# Minibinder design against Lmo0311

The target was the Lmo0311 protein from Bacilli, possibly a single domain of it.

Target sequence: MGTNRARIDKSIENILKGKNIEEAKLHLPEITSTIKTGFIEKEISEQVYQSIIGVVSGKLSKIYDLDEDKCKEITSDFIKREQWINEIMELVEQDNVTGISDVLLKALKIALGETVKAEQNETYFVEKLLYEIIFLSLENTMQGALETLEEGITIPQIRKEFIKPLADKLFEEDIKTEIPALVLGKTTLAVINNKIADKLKNFGGF

Starting binder: MPRNSPRARRAIRRYRRRLARLARRRRRRRRRLLREEFDELVARFLAGGNPNDVDDEDLRPFDDEEIAFLVAAIATLVRLQ

Computed backbone of the complex, before any changes:
Amino acid sequence: MGTNRARIDKSIENILKGKNIEEAKLHLPEITSTIKTGFIEKEISEQVYQSIIGVVSGKLSKIYDLDEDKCKEITSDFIKREQWINEIMELVEQDNVTGISDVLLKALKIALGETVKAEQNETYFVEKLLYEIIFLSLENTMQGALETLEEGITIPQIRKEFIKPLADKLFEEDIKTEIPALVLGKTTLAVINNKIADKLKNFGGF
Amino acid sequence: MPRNSPRARRAIRRYRRRLARLARRRRRRRRRLLREEFDELVARFLAGGNPNDVDDEDLRPFDDEEIAFLVAAIATLVRLQ
Repeated sequence: MGTNRARIDKSIENILKGKNIEEAKLHLPEITSTIKTGFIEKEISEQVYQSIIGVVSGKLSKIYDLDEDKCKEITSDFIKREQWINEIMELVEQDNVTGISDVLLKALKIALGETVKAEQNETYFVEKLLYEIIFLSLENTMQGALETLEEGITIPQIRKEFIKPLADKLFEEDIKTEIPALVLGKTTLAVINNKIADKLKNFGGF
Repeated sequence: MPRNSPRARRAIRRYRRRLARLARRRRRRRRRLLREEFDELVARFLAGGNPNDVDDEDLRPFDDEEIAFLVAAIATLVRLQ
């Protein structure tokens, strides 16, 4: 069964085949024009978003009410931070049995870890969460094509030198300045999603 | 404790065997990724680095079973310092 999905994946693969990372980056406008989503609404609904924020906000508040030594135990120790994250993930999953994708779960874990490690607030968390959704979605969308790059290129190189620059370009100040408004309920995930989709459609390069 | 002690070497071999079993059920690309992350962890430990000094961002590609493996390995190496 040949579908539009098969052609979209093969189209990206054909563009990237045999290229090194710098060559692949020159073709980004052509590649991103085939991406028809802003990623965010695919992975997280407004209802799921509000559920997550309710849990996370409470947990961040509690960690910062601890004395300095106990706070450092969680924020600076990877093992204890992972334990704290897993506790939160269980609560989020209990609240949202049917609404959490693998992309969202991974984005949550990374955003939680980065937020608590930096001793930052809910607004910081939301910024990191949306960024990670975009990063992971780009990686998943291009997974097959990225395997066709020049031999010897490692997965960490691809993430650092190809995916990260693209995600950073999509998630610039025009998006970052919307995050406080989102947290305050003055804008929506749909608005931000549509801005990302427009940036992918009209990507001009680096 | 010396990083290249018999106790440390036994622990690294034990986790490498667990890695091999975990990797067996993975596609070639994911097996390579998991091996690369474990090898970097071991190299950092042997060079005197802190195994618990992990950028959470680096764990982005791994599933829950792979994370549990890495966490267990890190905890063991921390104990051996």

All structures and binding effects described here were computed by a model, not measured.

## Binder helix 2 and the loop residues

The first variant combined R to L at position 32 with D to P at position 55, and ranked lower than the starting design. Binder R32 had only grazed target I153 and I155, and binder D55 only grazed target K117. The variant could not be placed with confidence, which such light contacts did little to explain.

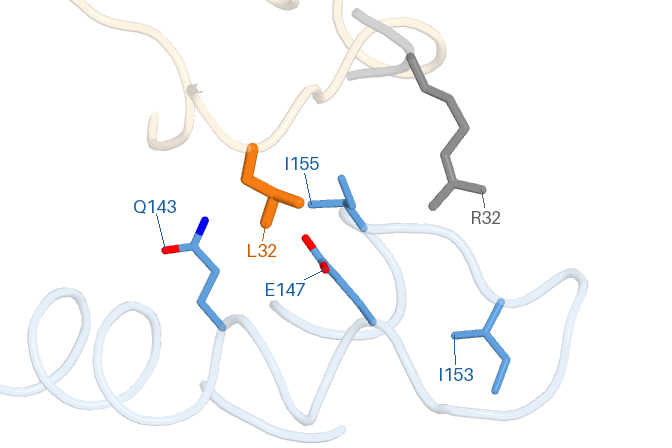
R to L at position 32, overlaid on the earlier pose near target I153 and I155, with the old side chain gray, the new one orange and target residues blue. Each close-up shows one of several predicted models, with close polar atoms joined by dashes; the discussion ignores those that don't recur across predictions.

Predicted binding was weaker with R to D at position 29 and F to D at position 62. Binder R29 had lain against target E147 and I155, forming a salt bridge with E147, while binder F62 skimmed target K106. No reliable pose emerged. An acid facing E147 may have been repelled, though either mutation could have been responsible.

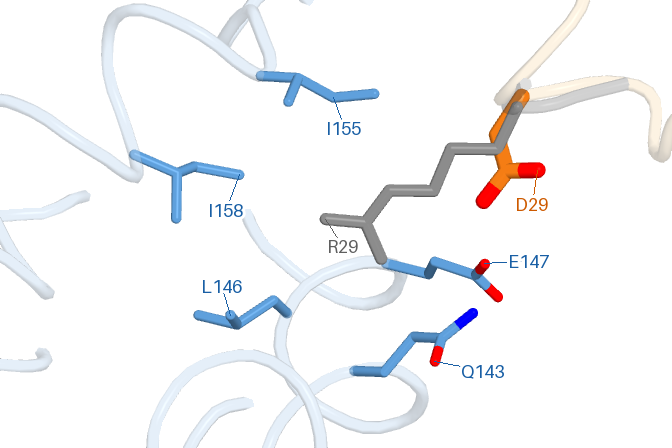
R to D at position 29, overlaid on the earlier pose near target E147 and I155.

With N to T at position 52 and E to D at position 57, predicted affinity fell sharply. Binder N52 had hydrogen-bonded to target D77 and the backbone of F78 and I79, contacts that a shorter, branched threonine might not reproduce. The other mutation kept a negative charge where one had already sat near target E114. The binding mode became uncertain.

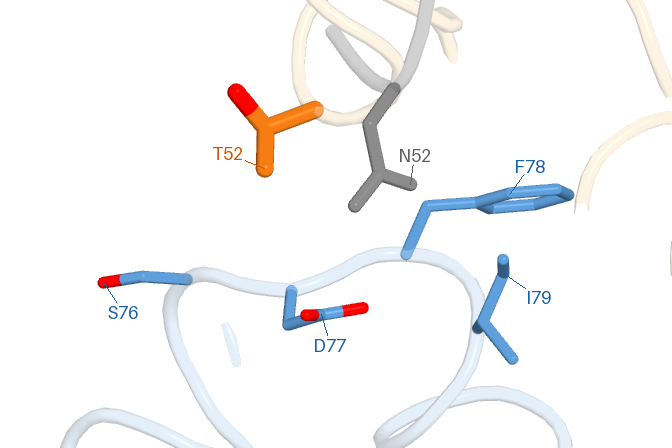
N to T at position 52, with target D77, F78 and I79.

The variant carrying L to Y at position 59 and V to E at position 71 was inferior by the score and had no dependable pose. Both original side chains had rested on target F78, and V71 also on I79. More bulk or a charge on this hydrophobic patch could each have been costly.

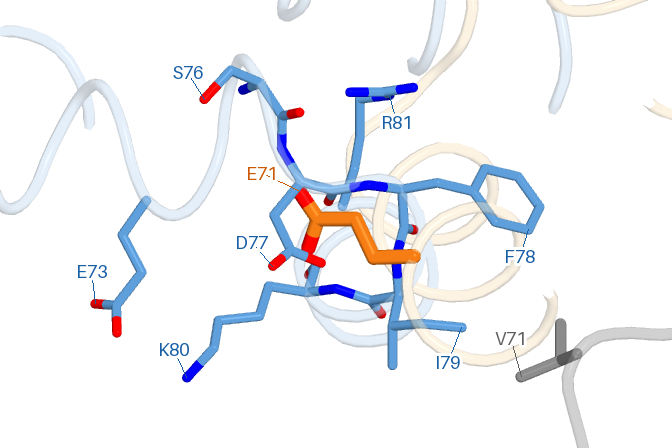
V to E at position 71, overlaid on the earlier pose near target F78 and I79.

E to A at position 36 made the modelled interaction much weaker. Binder E36 had merely brushed target T154 and P156, so its contacts did not account for the size of the drop or the uncertain placement.

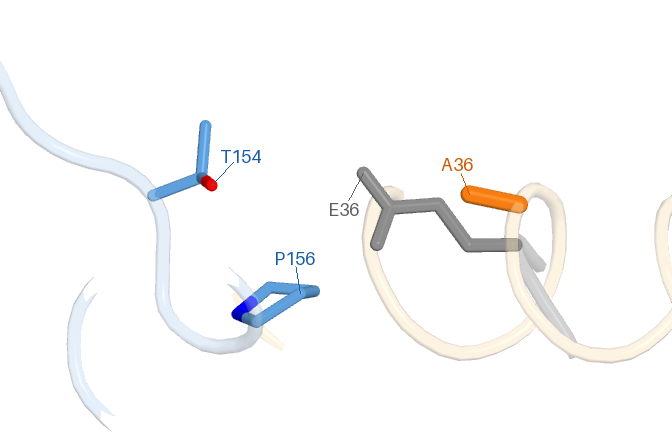
E to A at position 36, with target T154 and P156.

N to A at position 52 ranked far lower, and the model settled on no clear arrangement. Alanine cannot make side-chain hydrogen bonds, so this single mutation suggested that the asparagine's bonds to target D77, F78 and I79 helped locate the binder loop.

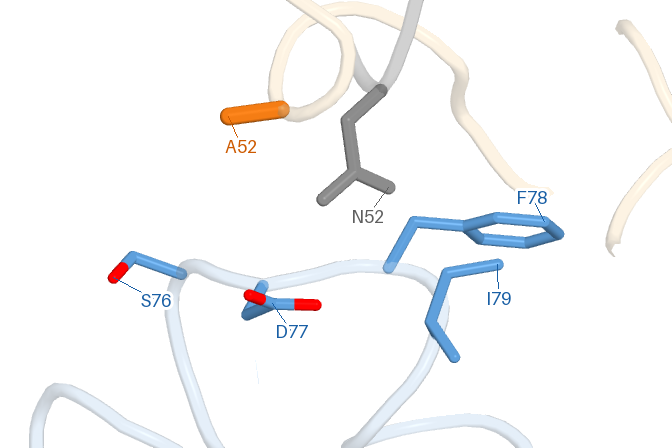
N to A at position 52, overlaid on the earlier pose near target D77, F78 and I79.

Predicted affinity fell with R to V at position 32 plus V to K at position 54, leaving no trustworthy pose. Binder R32 had been peripheral, but V54 had leaned on target F78. A long, charged lysine may have suited that ring poorly, although its effect was not isolated.

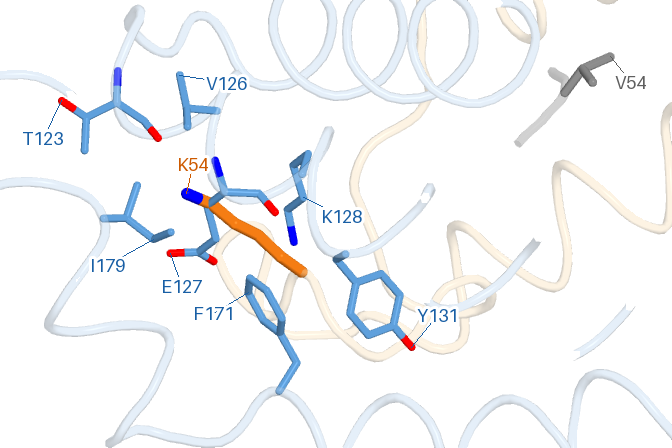
V to K at position 54, overlaid on the earlier pose, with target E127, K128 and Y131 among the residues drawn.

Pairing R to E at position 29 with V to M at position 54 gave weaker predicted binding. Glutamate reversed the charge that had paired with target E147, while methionine put a longer, more flexible chain where valine had met target F78. With the pose unresolved, their effects could not be separated.

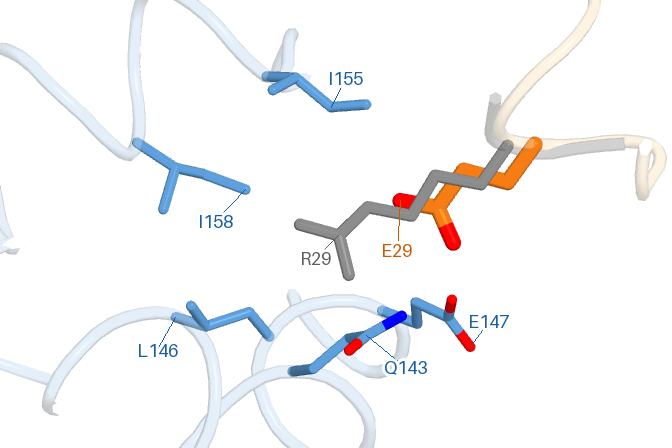
R to E at position 29, overlaid on the earlier pose near target E147 and I155.

On its own, R to H at position 29 also ranked lower, without a credible pose. Histidine is shorter than arginine and mostly neutral, so the site at target E147 and I155 seemed to need reach and positive charge, beyond the mere absence of an acid.

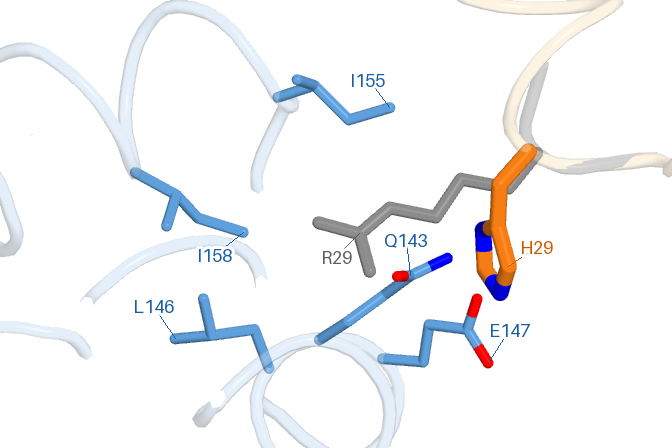
R to H at position 29, overlaid on the earlier pose near target E147 and I155.

## Binder helices 3 and 4 and the face around target F78

D to K at position 64 weakened the modelled interaction, and the binder's placement became doubtful. Binder D64 had formed a salt bridge with target K109. Lysine probably introduced repulsion there, and the starting design remained the current lead.

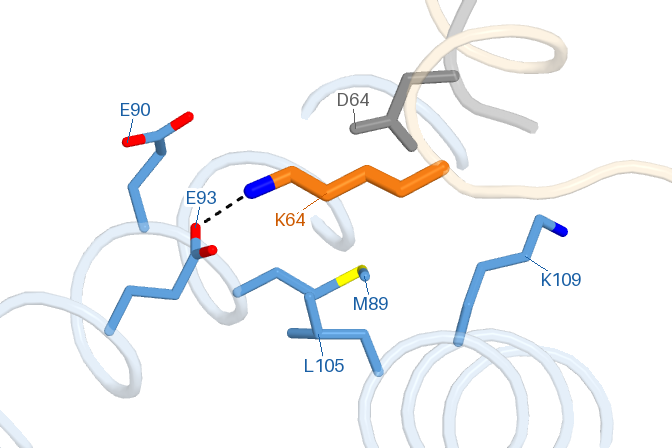
D to K at position 64, with target L105 and K109.

Predicted binding was stronger with D to Y at position 56, which became the current lead. Binder D56 had touched target G113 and formed a salt bridge with R81, but sat close to the like charge of E82. The tyrosine hydrogen-bonded to R81 and packed against target F78, R81, I110, G113, E114 and K117. It apparently filled the site better while keeping a polar link and removing the repulsion. The pose shifted, bringing binder L34 onto target I155 and binder E37 onto target P156, while binder R29 lost its hold on target E147.

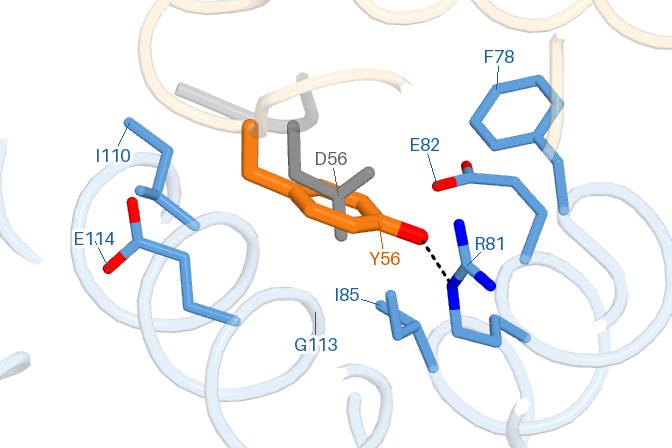
D to Y at position 56, with target F78, R81, E82, I110, G113 and E114.

N to H at position 52 together with Y to L at position 56 was far inferior to the current lead by the score, with no convincing pose. Binder N52 had been bonding to the backbone of target F78, perhaps in a geometry histidine could not match. Leucine lacked both the tyrosine's broad ring and its hydroxyl for target R81. Either change might have sufficed.

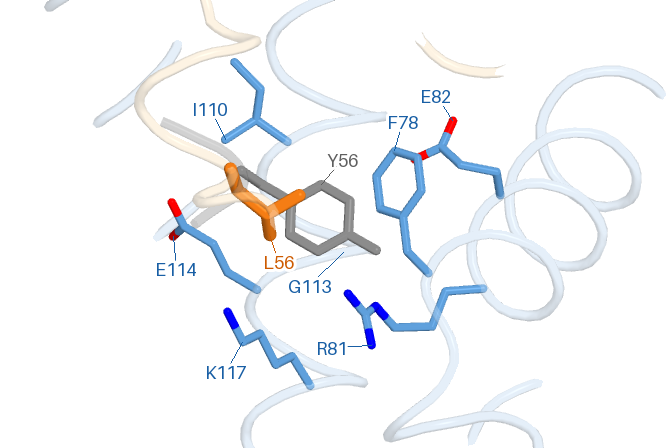
Y to L at position 56, with target F78, R81, I110, E114 and K117.

Predicted affinity rose markedly with V to I at position 54 and D to F at position 64, and both were carried forward. Binder I54 kept the valine's contact with target F78 and its backbone hydrogen bond to K117. Binder F64 gave up the salt bridge with target K109 and instead lay against D102, L105 and K106. That bridge was thus dispensable, which pointed to added positive charge as the earlier problem with lysine.

The pose moved again. Binder R28 formed a salt bridge with target E151, and binder R27 and R29 reached target E147, while the contacts of binder L34 and E37 and a salt bridge from binder D55 to target K117 were lost. The new aromatic packing was a plausible source of the gain, but neither mutation was tested alone.

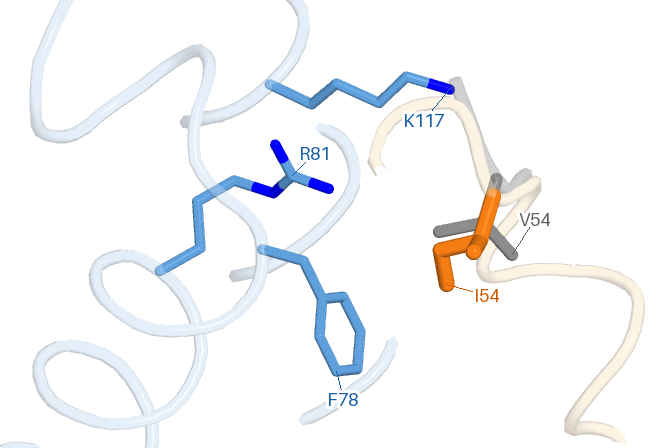
V to I at position 54, with target F78, R81 and K117.

The variant with A to I at position 75 ranked higher and became the current lead. Alanine had touched only target F78, whereas isoleucine reached I79 as well. Fuller coverage of this hydrophobic pair likely outweighed the lost contact between binder R27 and target E147.

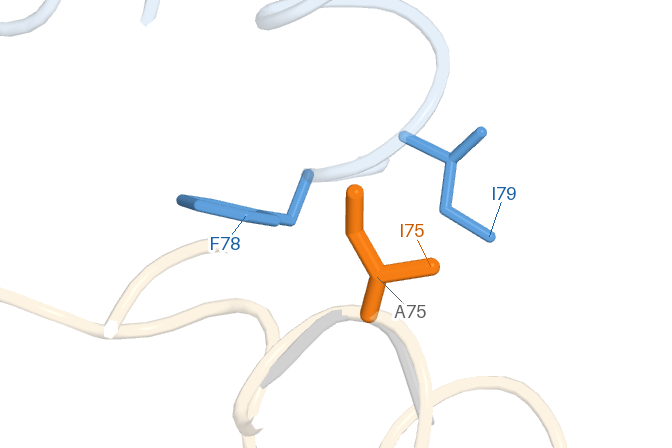
A to I at position 75, with target F78 and I79.

## The contacts near target E147 and R159

R to E at position 29, this time with P to A at position 61, made predicted binding much weaker. In the current lead, binder R29 had a salt bridge to target E147, packed on I155 and hydrogen-bonded to the backbone of E147, L149 and I153. Glutamate kept no stable contact. Binder P61 had rested on target R159, whereas alanine touched P156 and bonded to R159 through its backbone. In the shifted pose, binder R30 took over the bonds to target L149 and I153, but binder L33 left target I155 and P156. Losing R29 fitted the earlier results, though removing the proline may have contributed.

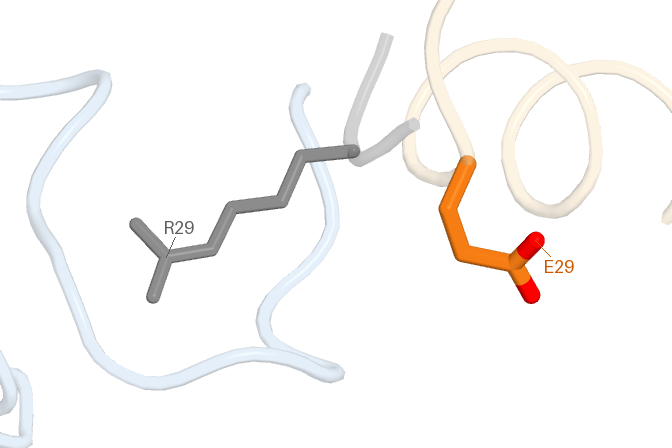
R to E at position 29, with the old binder laid onto the new pose and no target residue near enough to draw.

The modelled interaction became much weaker with R to Y at position 60. Tyrosine preserved the arginine's packing on target I110, F135 and L136 and escaped the like charge of target R159, but the salt bridge to target E132 became a hydrogen bond. Elsewhere, binder R29 loosened its contact with target E147, while binder R30 gained a salt bridge there. The charge pair with E132 seemed to matter more than an aromatic ring.

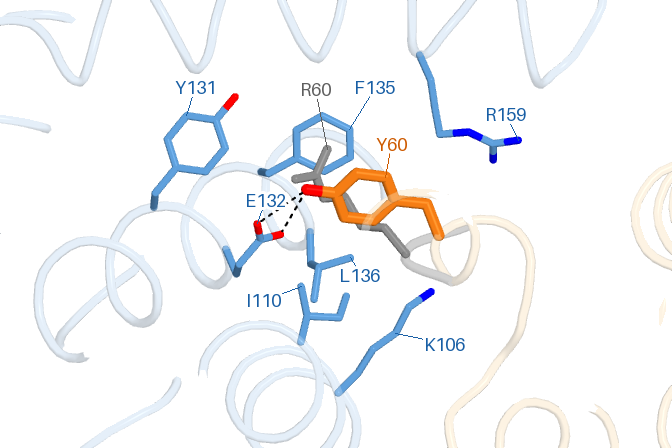
R to Y at position 60, with target I110, E132, F135, L136 and R159.

## The interface as a whole

The best design carried I54, Y56, F64 and I75. It ranked far higher than the start, and its interface was predicted with confidence.

Final binder: MPRNSPRARRAIRRYRRRLARLARRRRRRRRRLLREEFDELVARFLAGGNPNDIDYEDLRPFDFEEIAFLVAAIITLVRLQ

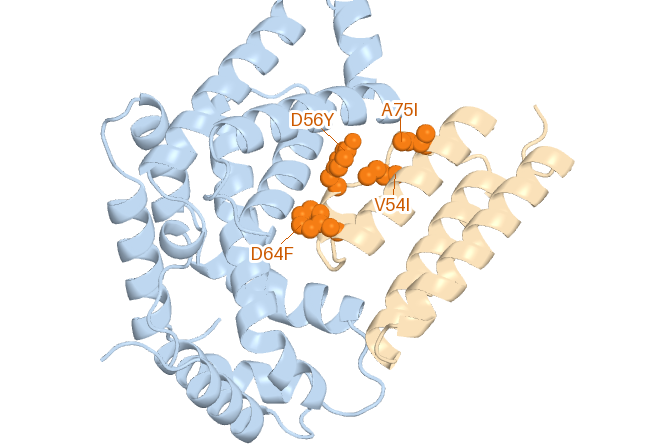
The final complex, with the target pale blue, the binder pale orange and side chains that differ from the start as orange spheres.

The predictions favored hydrophobic coverage of target F78 and I79, supplied by binder I54, V71, I74 and I75, and a tyrosine at binder position 56 to fill the neighboring site and bond to target R81. Phenylalanine at binder position 64 appeared to suit target L105 and K106, although its benefit was seen only together with I54.

Around that packing, the predictions favored keeping three polar anchors on the binder: N52 for the backbone of target F78, R29 for target E147 and the nearby backbone, and R60 for target E132. They argued against acids or histidine at binder position 29, replacing N52, tyrosine at 60 and lysine at 64. Charges at 54 or 71 were also suspect, though tested only in pairs. Binder E36 looked worth keeping too, despite its slight contact with the target.